Substitutions in an antibody Fv against an anti-sigma factor antagonist

The target was an anti-sigma factor antagonist from Pseudonocardiaceae: MTDGNEPPTTRISDSPGSSTVHVELVSNDEGRITLCGEIDHGVAPQLDDALDQLLAEGADRLVVDFQRLSFFDSACISALVRAHARVTERGGTVKLVNVDQYAHRVLQISGLLPLFDIEPET

The starting Fv had these heavy (HC) and light (LC) chains, each numbered sequentially: VH: QVQLVQSGAEVKKPGSSVKVSCKASGGTLTYLVISWVRQAPGQGLEYLGYIILRSGFTRYNQKFKGRVTITADKSTSTAYMELSSLRSEDTAVYYCARDDPSGPEDSPFDYWGQGTMVTVSS VL: DVVMTQSPLSLPVTLGQPASISCRSSQSLLRKSDKYKFYWFQQRPGQSPRRLIYKVSERDSGVPDRFSGSGSGTDFTLKISRVEAEDVGVYYCMQRRYKPKTFGQGTKLEIK

Predicted starting complex, target first:
């Protein structure tokens, strides 16, 4: 489908080792943000942009997918906190999926585990 | 409070194009989304599309894809709507409206511009 | 596109009497949550539209309590308990559950 109603997307690099954020509307109510590679201060604004698009489309259930995430720092953590605040203030929900032991530990140390519905990597 | 001020009325020939501006001021403009809606004389409201000012991301009503272009200058908080290949049936008042995806409630079209009359006649 | 059908299209009302405007969507606007993406707008003569009601039944700031909204699924209603002269204008429903956003065709309220 190539009309103006296409789901929002963020650029996905096809270069090996690229760091980026992908956005997809799964349904009219649910959006998925996929974190790829290393999400630092240079890449974390893409998460904010992805959220802007999903909220403008009316989504109120957010899934953040950690499957392809290799590293994240305080900038990414701040972006996740902002995402949580923006979505829950509107009565929506944020779920983190494919959270491996590394990411879980970072979230734990950062005090963020109570904020999110976390689905570990299987 | 957000205020939306539009550019003045336009008279155009068929086949030409028109560009209408919408400047936002007041309030918090961080997550500003500007939508465009038109109203032909004696007719109802018709949605054209939106732009997210800070990223430039756009989505159009498919009915107007190929003829409408929405742009923004975030340094001046101004959105622009350009309609090309004008026909007599494009004669309408063109409104911009805020679509605020942030905050405590879903707020589509909570503030409207004053409207810009575009008249297409030979 | 979701078609929003309003009824009646013209509504002459005596001052002080109630008015009721119906809006039906061609697809259900039901969501898993109770937060419907359904709205009412008022356009007074010569003015820009103004949002009256969001989330089916929530009045915007400054909207008199004589306006109320209700409905679910495909059927929605705007009621004015006692029509006043300032209520003259055209009323539009709108949905943003599905893309693109679509408006009803409008209901013109007049004082007879």
């Amino acid at each position: 489908m190539t009309d103006g109603n296409e789901p929002p997307t963020t650029r996905i690099s096809d270069s090996p080792g690229s760091s980026t954020v992908h956005v997809e509307l799964v349904s009219n109510d649910e959006g998925r943000i996929t974190l790829c590679g290393e999400i630092d201060h240079g890449v974390a604004p893409q998460l904010d942009d992805a959220l802007d698009q999903l909220l403008a489309e009316g989504a109120d259930r957010l899934v953040v997918d950690f499957q392809r995430l290799s590293f994240f720092d305080s900038a990414c953590i701040s972006a996740l906190v902002r995402a949580h605040a923006r979505v829950t203030e509107r009565g929506g929900t944020v779920k983190l999926v494919n959270v491996d032991q590394y990411a879980h530990r970072v979230l734990q140390i950062s005090g963020l585990l109570p904020l999110f519905d976390i689905e570990p990597e299987t | 409070q957000v205020q939306l001020v539009q550019s003045g009325a336009e008279v155009k020939k068929p086949g030409s194009s028109v560009k209408v501006s919408c400047k936002a001021s007041g309030g918090t403009l961080t997550y500003l989304v500007i939508s465009w809606v038109r109203q032909a004389p004696g007719q109802g409201l018709e949605y054209l599309g939106y732009i997210i000012l800070r990223s430039g991301f756009t989505r159009y009503n498919q009915k107007f894809k190929g003829r409408v272009t929405i742009t923004a200058d975030k340094s001046t908080s101004t959105a622009y709507m350009e309609l090309s290949s004008l026909r007599s049936e494009d004669t309408a008042v063109y409104y911009c409206a805020r679509d605020d995806p942030s905050g405590p409630e879903d707020s589509p079209f909570d503030y409207w511009g004053q409207g810009t009359m575009v008249t297409v006649s030979s | 596109d979701v078609v929003m059908t309003q009824s009646p299209l013209s509504l002459p009302v005596t001052l002080g009497q109630p008015a009721s405007i119906s809006c039906r969507s061609s697809q259900s606007l039901l969501r898993k949550s109770d937060k419907y993406k359904f709205y009412w707008f008022q356009q007074r003569p010569g003015q820009s539209p103004r949002r009256l009601i969001y989330k089916v039944s929530e009045r915007d700031s400054g909207v008199p309590d004589r306006f109320s909204g209700s409905g679910s699924g495909t059927d929605f209603t705007l009621k004015i308990s006692r029509v006043e002269a300032e209520d003259v204008g055209v009323y539009y429903c709108m949905q943003r559950r599905y893309k693109p956003k679509t408006f009803g065709q409008g209901t013109k309220l007049e004082i007879k």

Every structure and effect on binding here was a prediction model's guess, presumably a reasonable one, and none was measured.

The first mutant combined HC I52H with LC Y98H. The isoleucine had rested against target D52, Q53 and A56, while the tyrosine only grazed target N28. Predicted binding was greatly reduced, and the starting design remained the parent sequence. The mutant could not be placed reliably on the target, so neither histidine could be singled out.

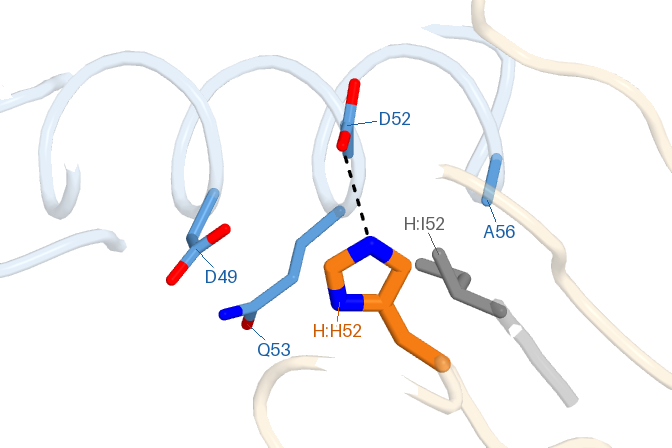
HC I52H near target D52, Q53 and A56, with the old side chain gray, the new one orange and the target blue. The close-ups each come from a single predicted structure, whose polar contacts are dashed; the text follows the consensus of the predictions, so the two can differ.

Next came HC G103P and D106N. The glycine had brushed target E89 and R90, and the aspartate had formed a salt bridge with R90. This pair was predicted to bind worse and was dropped. The proline leaned on target E89, but the bridge vanished and the antibody shifted. Either the lost charge or a stiffer loop may have been responsible.

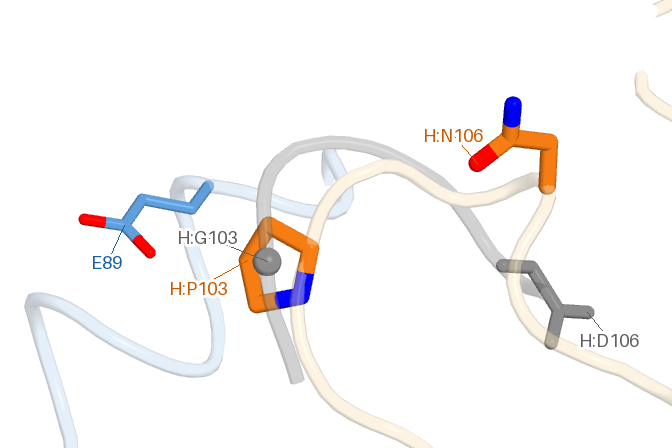
HC D106N and G103P near target E89, with the old binder overlaid on the new pose.

HC S55G was paired with LC K35N. The serine had scarcely reached target D49, whereas the lysine had lain against target G91 and hydrogen-bonded to its backbone. Predicted binding was improved, and this became the parent sequence. The contacts did not explain why: the glycine stayed marginal, and the asparagine found no lasting partner.

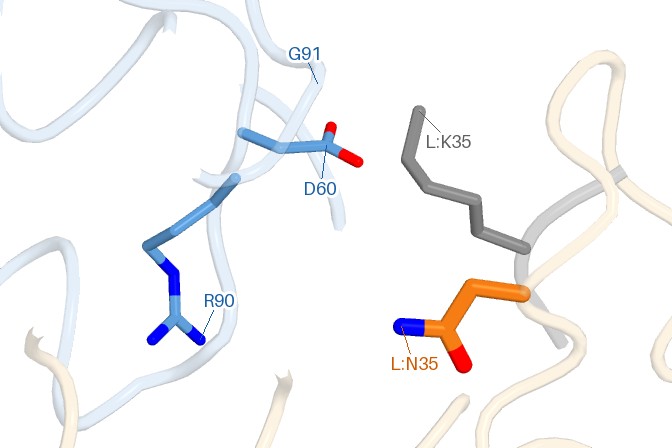
LC K35N near target D60, R90 and G91.

HC P101L changed a CDR-H3 proline that touched target L55 and made a backbone hydrogen bond to target R90. The substitution was expected to enhance affinity and was carried forward. Leucine kept those contacts and also reached target D52 and A56. Covering more of this helix with a nonpolar side chain probably outweighed the loss of the salt bridge between HC D106 and target R90.

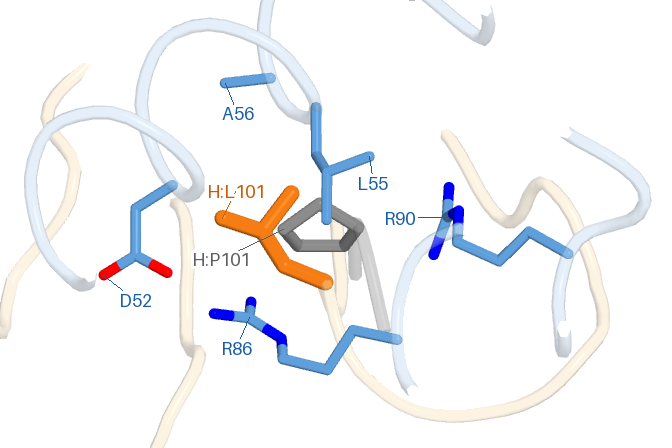
HC P101L among target D52, L55, A56 and R90, with the old binder overlaid on the new pose.

In the light chain, K37R and R97S replaced a lysine lying against target G58 and an arginine bridged to target D29. Predicted binding was essentially unchanged, so the parent sequence stayed. LC R37 gained a salt bridge to target D60 and a hydrogen bond to the G58 backbone, while LC S97 merely skimmed target N28. The gains may have offset the lost bridge.

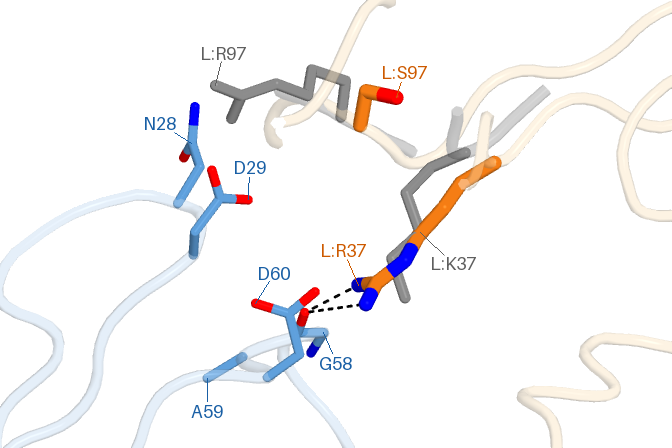
LC K37R and R97S near target N28, D29, G58 and D60.

Another mutant carried HC I52L, P104S and E105G. The isoleucine had sat on target D52, Q53 and A56, the proline on E89, and the glutamate at the edge of R90. It was predicted to bind worse and was set aside. Leucine and serine kept the same partners, and glycine added a backbone hydrogen bond to target R90, so the contacts offered no clear cause.

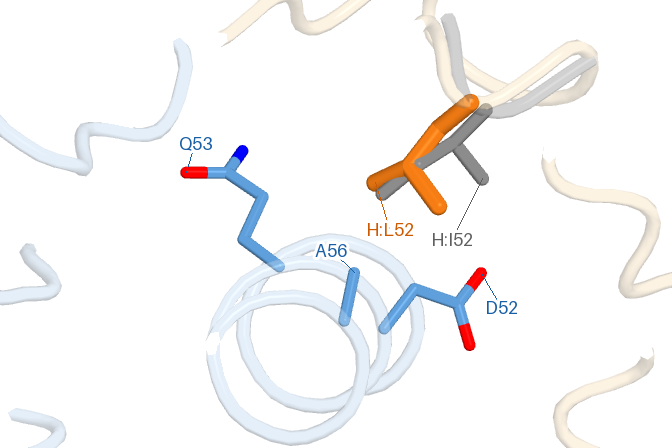
HC I52L beside target D52, Q53 and A56.

HC R59I, L101E and G103S came together. The arginine had formed a salt bridge with target E57, the leucine had covered target D52, L55 and A56, and the glycine had grazed E89 and R90. The combination was expected to reduce affinity sharply and was discarded. No dependable pose emerged. Plausibly, removing a positive charge and adding a negative one suited this acidic helix poorly.

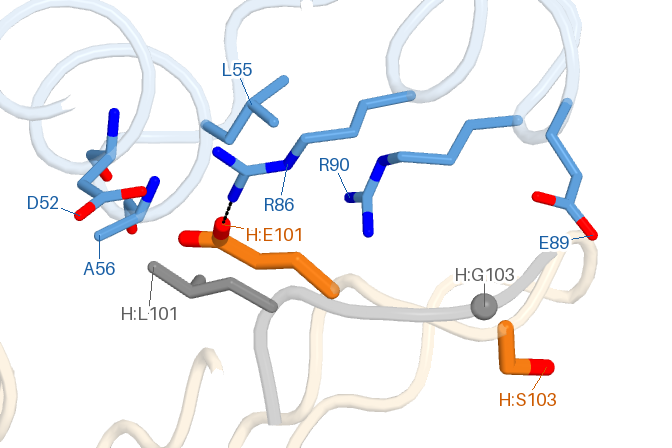
HC L101E and G103S near target D52, L55, A56, E89 and R90.

HC L101F alone altered that same leucine on target D52, L55 and A56. Predicted binding was reduced, and leucine stayed. Phenylalanine held on to target L55 and A56 but lost D52, and the return of the HC D106 bridge to target R90 did not compensate. The flat ring presumably fitted the helix less well.

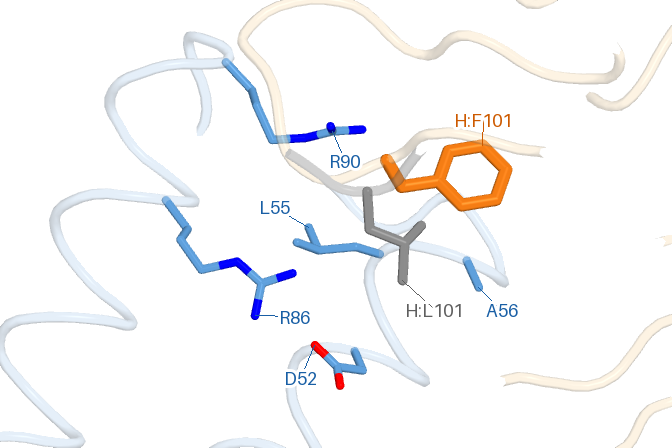
HC L101F among target D52, L55, A56, R86 and R90.

HC D106E lengthened an aspartate that now only brushed target R90. Predicted binding was about the same, and the substitution was not kept. The glutamate made no persistent contact, suggesting that this position contributed little in this parent sequence.

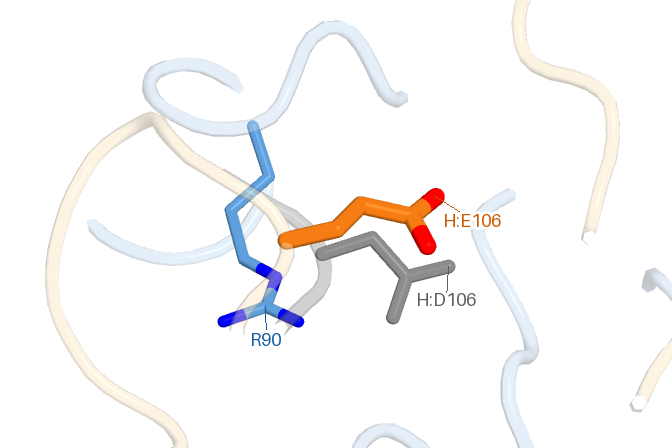
HC D106E near target R90.

HC I52T, L101A and P104S followed. The isoleucine and leucine had together covered target D52, Q53, L55 and A56, and the proline had met E89. The mutant was predicted to bind far worse and went no further. Threonine made only glancing contacts, alanine lost target L55 and A56, and serine let go of E89. Thinner packing on the helix was a likely cause, though no substitution was isolated.

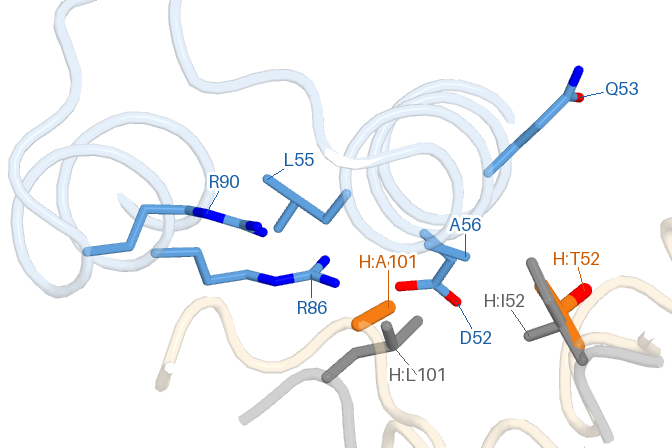
HC L101A and I52T near target D52, Q53, L55 and A56.

HC D99E was combined with LC R97Y and Y98H. The aspartate had lacked a stable target partner, the arginine had bridged to target D29, and the tyrosine had grazed N28. Predicted binding was improved, and all three entered the parent sequence. LC Y97 lay against target N28 and D29, with a backbone hydrogen bond to N28 and a hydrogen bond to D29. LC H98 also hydrogen-bonded to target N28, while HC E99 just reached A56. A closer fit to this polar loop may have outweighed the lost salt bridge, although the credit belonged to the set.

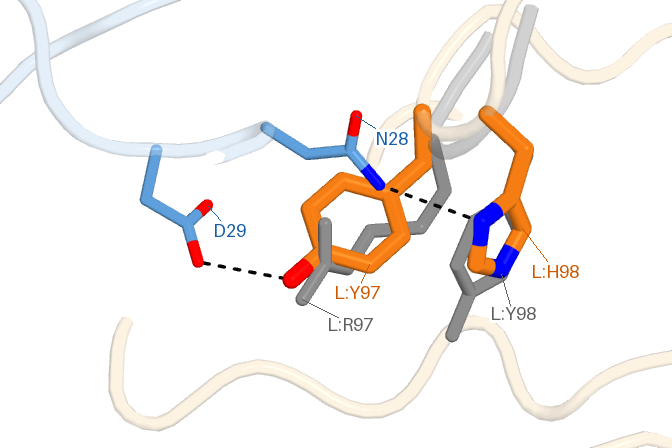
LC R97Y and Y98H beside target N28 and D29.

Then came HC I52A, E99R and P104N. The isoleucine had pressed on target D52, Q53 and A56, the glutamate had skimmed A56, and the proline had brushed E89 and R90. These substitutions were expected to reduce affinity and were dropped. Arginine hydrogen-bonded to the backbone of target L55 and A56 but sat near the positive R90, and alanine kept only a faint contact with A56. Repulsion and lost packing could both have contributed.

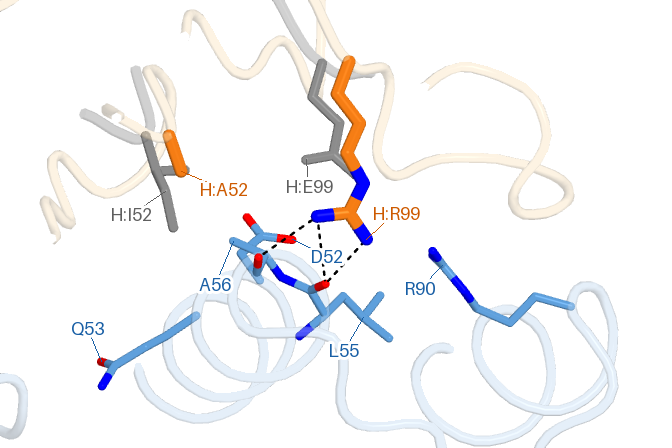
HC E99R and I52A near target D52, Q53, L55, A56 and R90.

HC G55F and S102I enlarged residues that had hardly touched target D49 and R90, respectively. Predicted binding was much the same, leaving the parent sequence in place. Phenylalanine spread over target D49, D52 and Q53, and isoleucine met R86, but HC R59 stopped packing against target E57. That loss may have cancelled the gains.

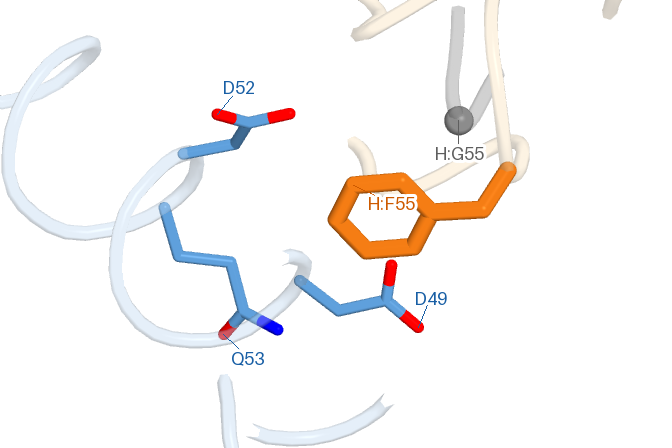
HC G55F beside target D49, D52 and Q53.

HC G103W replaced a glycine that made a backbone hydrogen bond to target R90. Predicted binding was effectively unchanged, and glycine was retained. Tryptophan kept that bond without adding contacts of its own, so its ring probably had little to rest on.

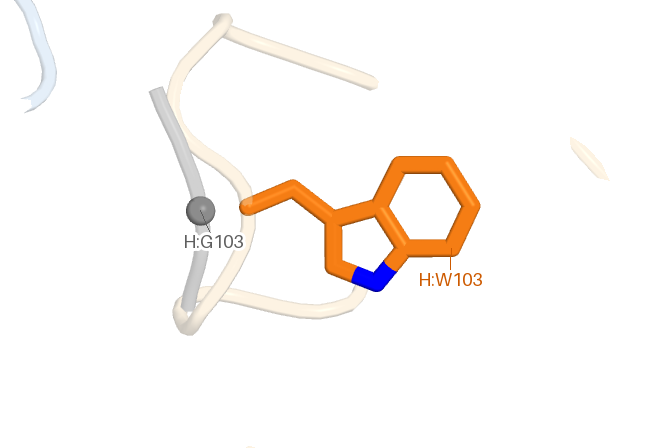
HC G103W, with the old binder overlaid on the new pose and no target residue near enough to draw.

HC L101P was paired with LC Y97Q. The leucine had covered target D52, L55 and A56, and the tyrosine had engaged target N28 and D29. This mutant was predicted to bind much worse and was rejected. Proline packed only against target L55, and glutamine kept the tyrosine's hydrogen bonds without its packing. Those bonds apparently could not make up for the lost surface contact.

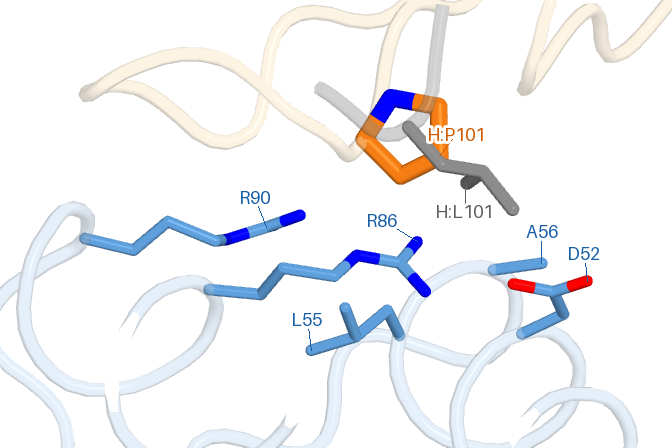
HC L101P among target D52, L55, A56, R86 and R90.

HC Y50F, I52P and L101I changed a tyrosine that lay on target A56 and hydrogen-bonded to E57, along with the aliphatic pair over target D52, Q53, L55 and A56. Predicted binding was reduced, and the parent sequence stood. The antibody shifted, phenylalanine lacked the hydrogen bond, and proline kept only target D52, while isoleucine preserved leucine's contacts. The missing hydroxyl and the proline seemed the likelier causes, but neither was tested alone.

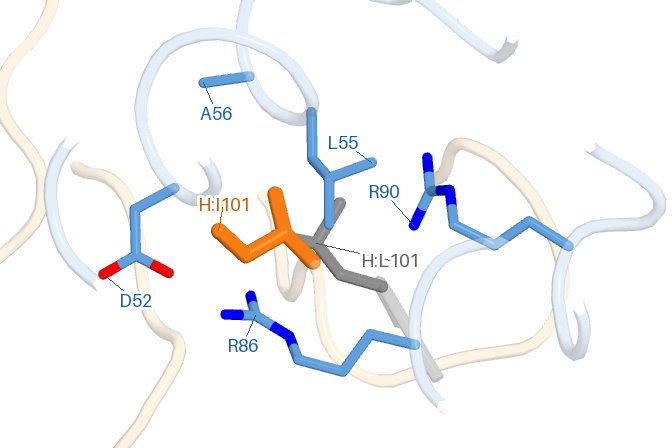
HC L101I among target D52, L55, A56, R86 and R90.

The best design carried HC S55G, D99E and P101L with LC K35N, R97Y and Y98H, and was predicted to bind far better than the start, with a confidently modelled interface: VH: QVQLVQSGAEVKKPGSSVKVSCKASGGTLTYLVISWVRQAPGQGLEYLGYIILRGGFTRYNQKFKGRVTITADKSTSTAYMELSSLRSEDTAVYYCAREDLSGPEDSPFDYWGQGTMVTVSS VL: DVVMTQSPLSLPVTLGQPASISCRSSQSLLRKSDNYKFYWFQQRPGQSPRRLIYKVSERDSGVPDRFSGSGSGTDFTLKISRVEAEDVGVYYCMQRYHKPKTFGQGTKLEIK

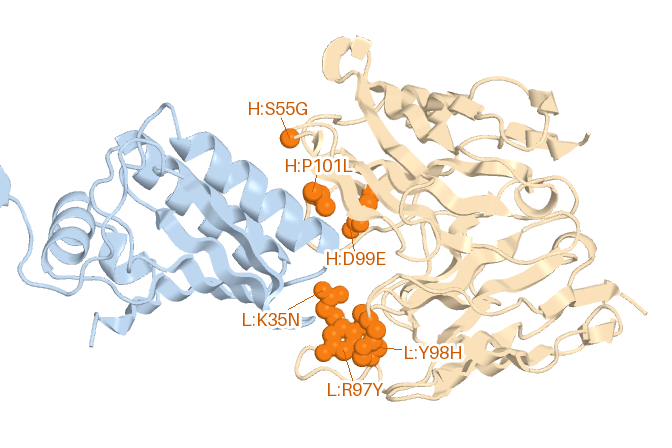
The whole final complex, with the target pale blue, the binder pale orange and side chains that differ from the start as orange spheres.

Taken together, the predictions favored medium-sized aliphatic side chains against the target helix at D52, Q53, L55 and A56. The clearest case was leucine at HC 101, which beat both proline and phenylalanine in single substitutions. Isoleucine at HC 52 also appeared to be preferred, although its replacements always came with other changes. Around this core, the best model used HC Y50 to hydrogen-bond to target E57 and met the target's acids with arginines: HC R54 at D52, HC R59 at E57, and LC R31 at D29 and D60. Target R90 was held by HC D106 and by backbone hydrogen bonds with CDR-H3. At target N28 and D29, the favored combination supplied rings able to hydrogen-bond, LC Y97 and H98.

The predictions argued against mutants that shrank HC 52 or 101, put an acid at HC 101, brought an arginine at HC 99 close to target R90, or removed the heavy chain's polar partners for target E57, though most of that evidence came from combined substitutions. Extra bulk at HC 55, 102 or 103 brought no predicted benefit.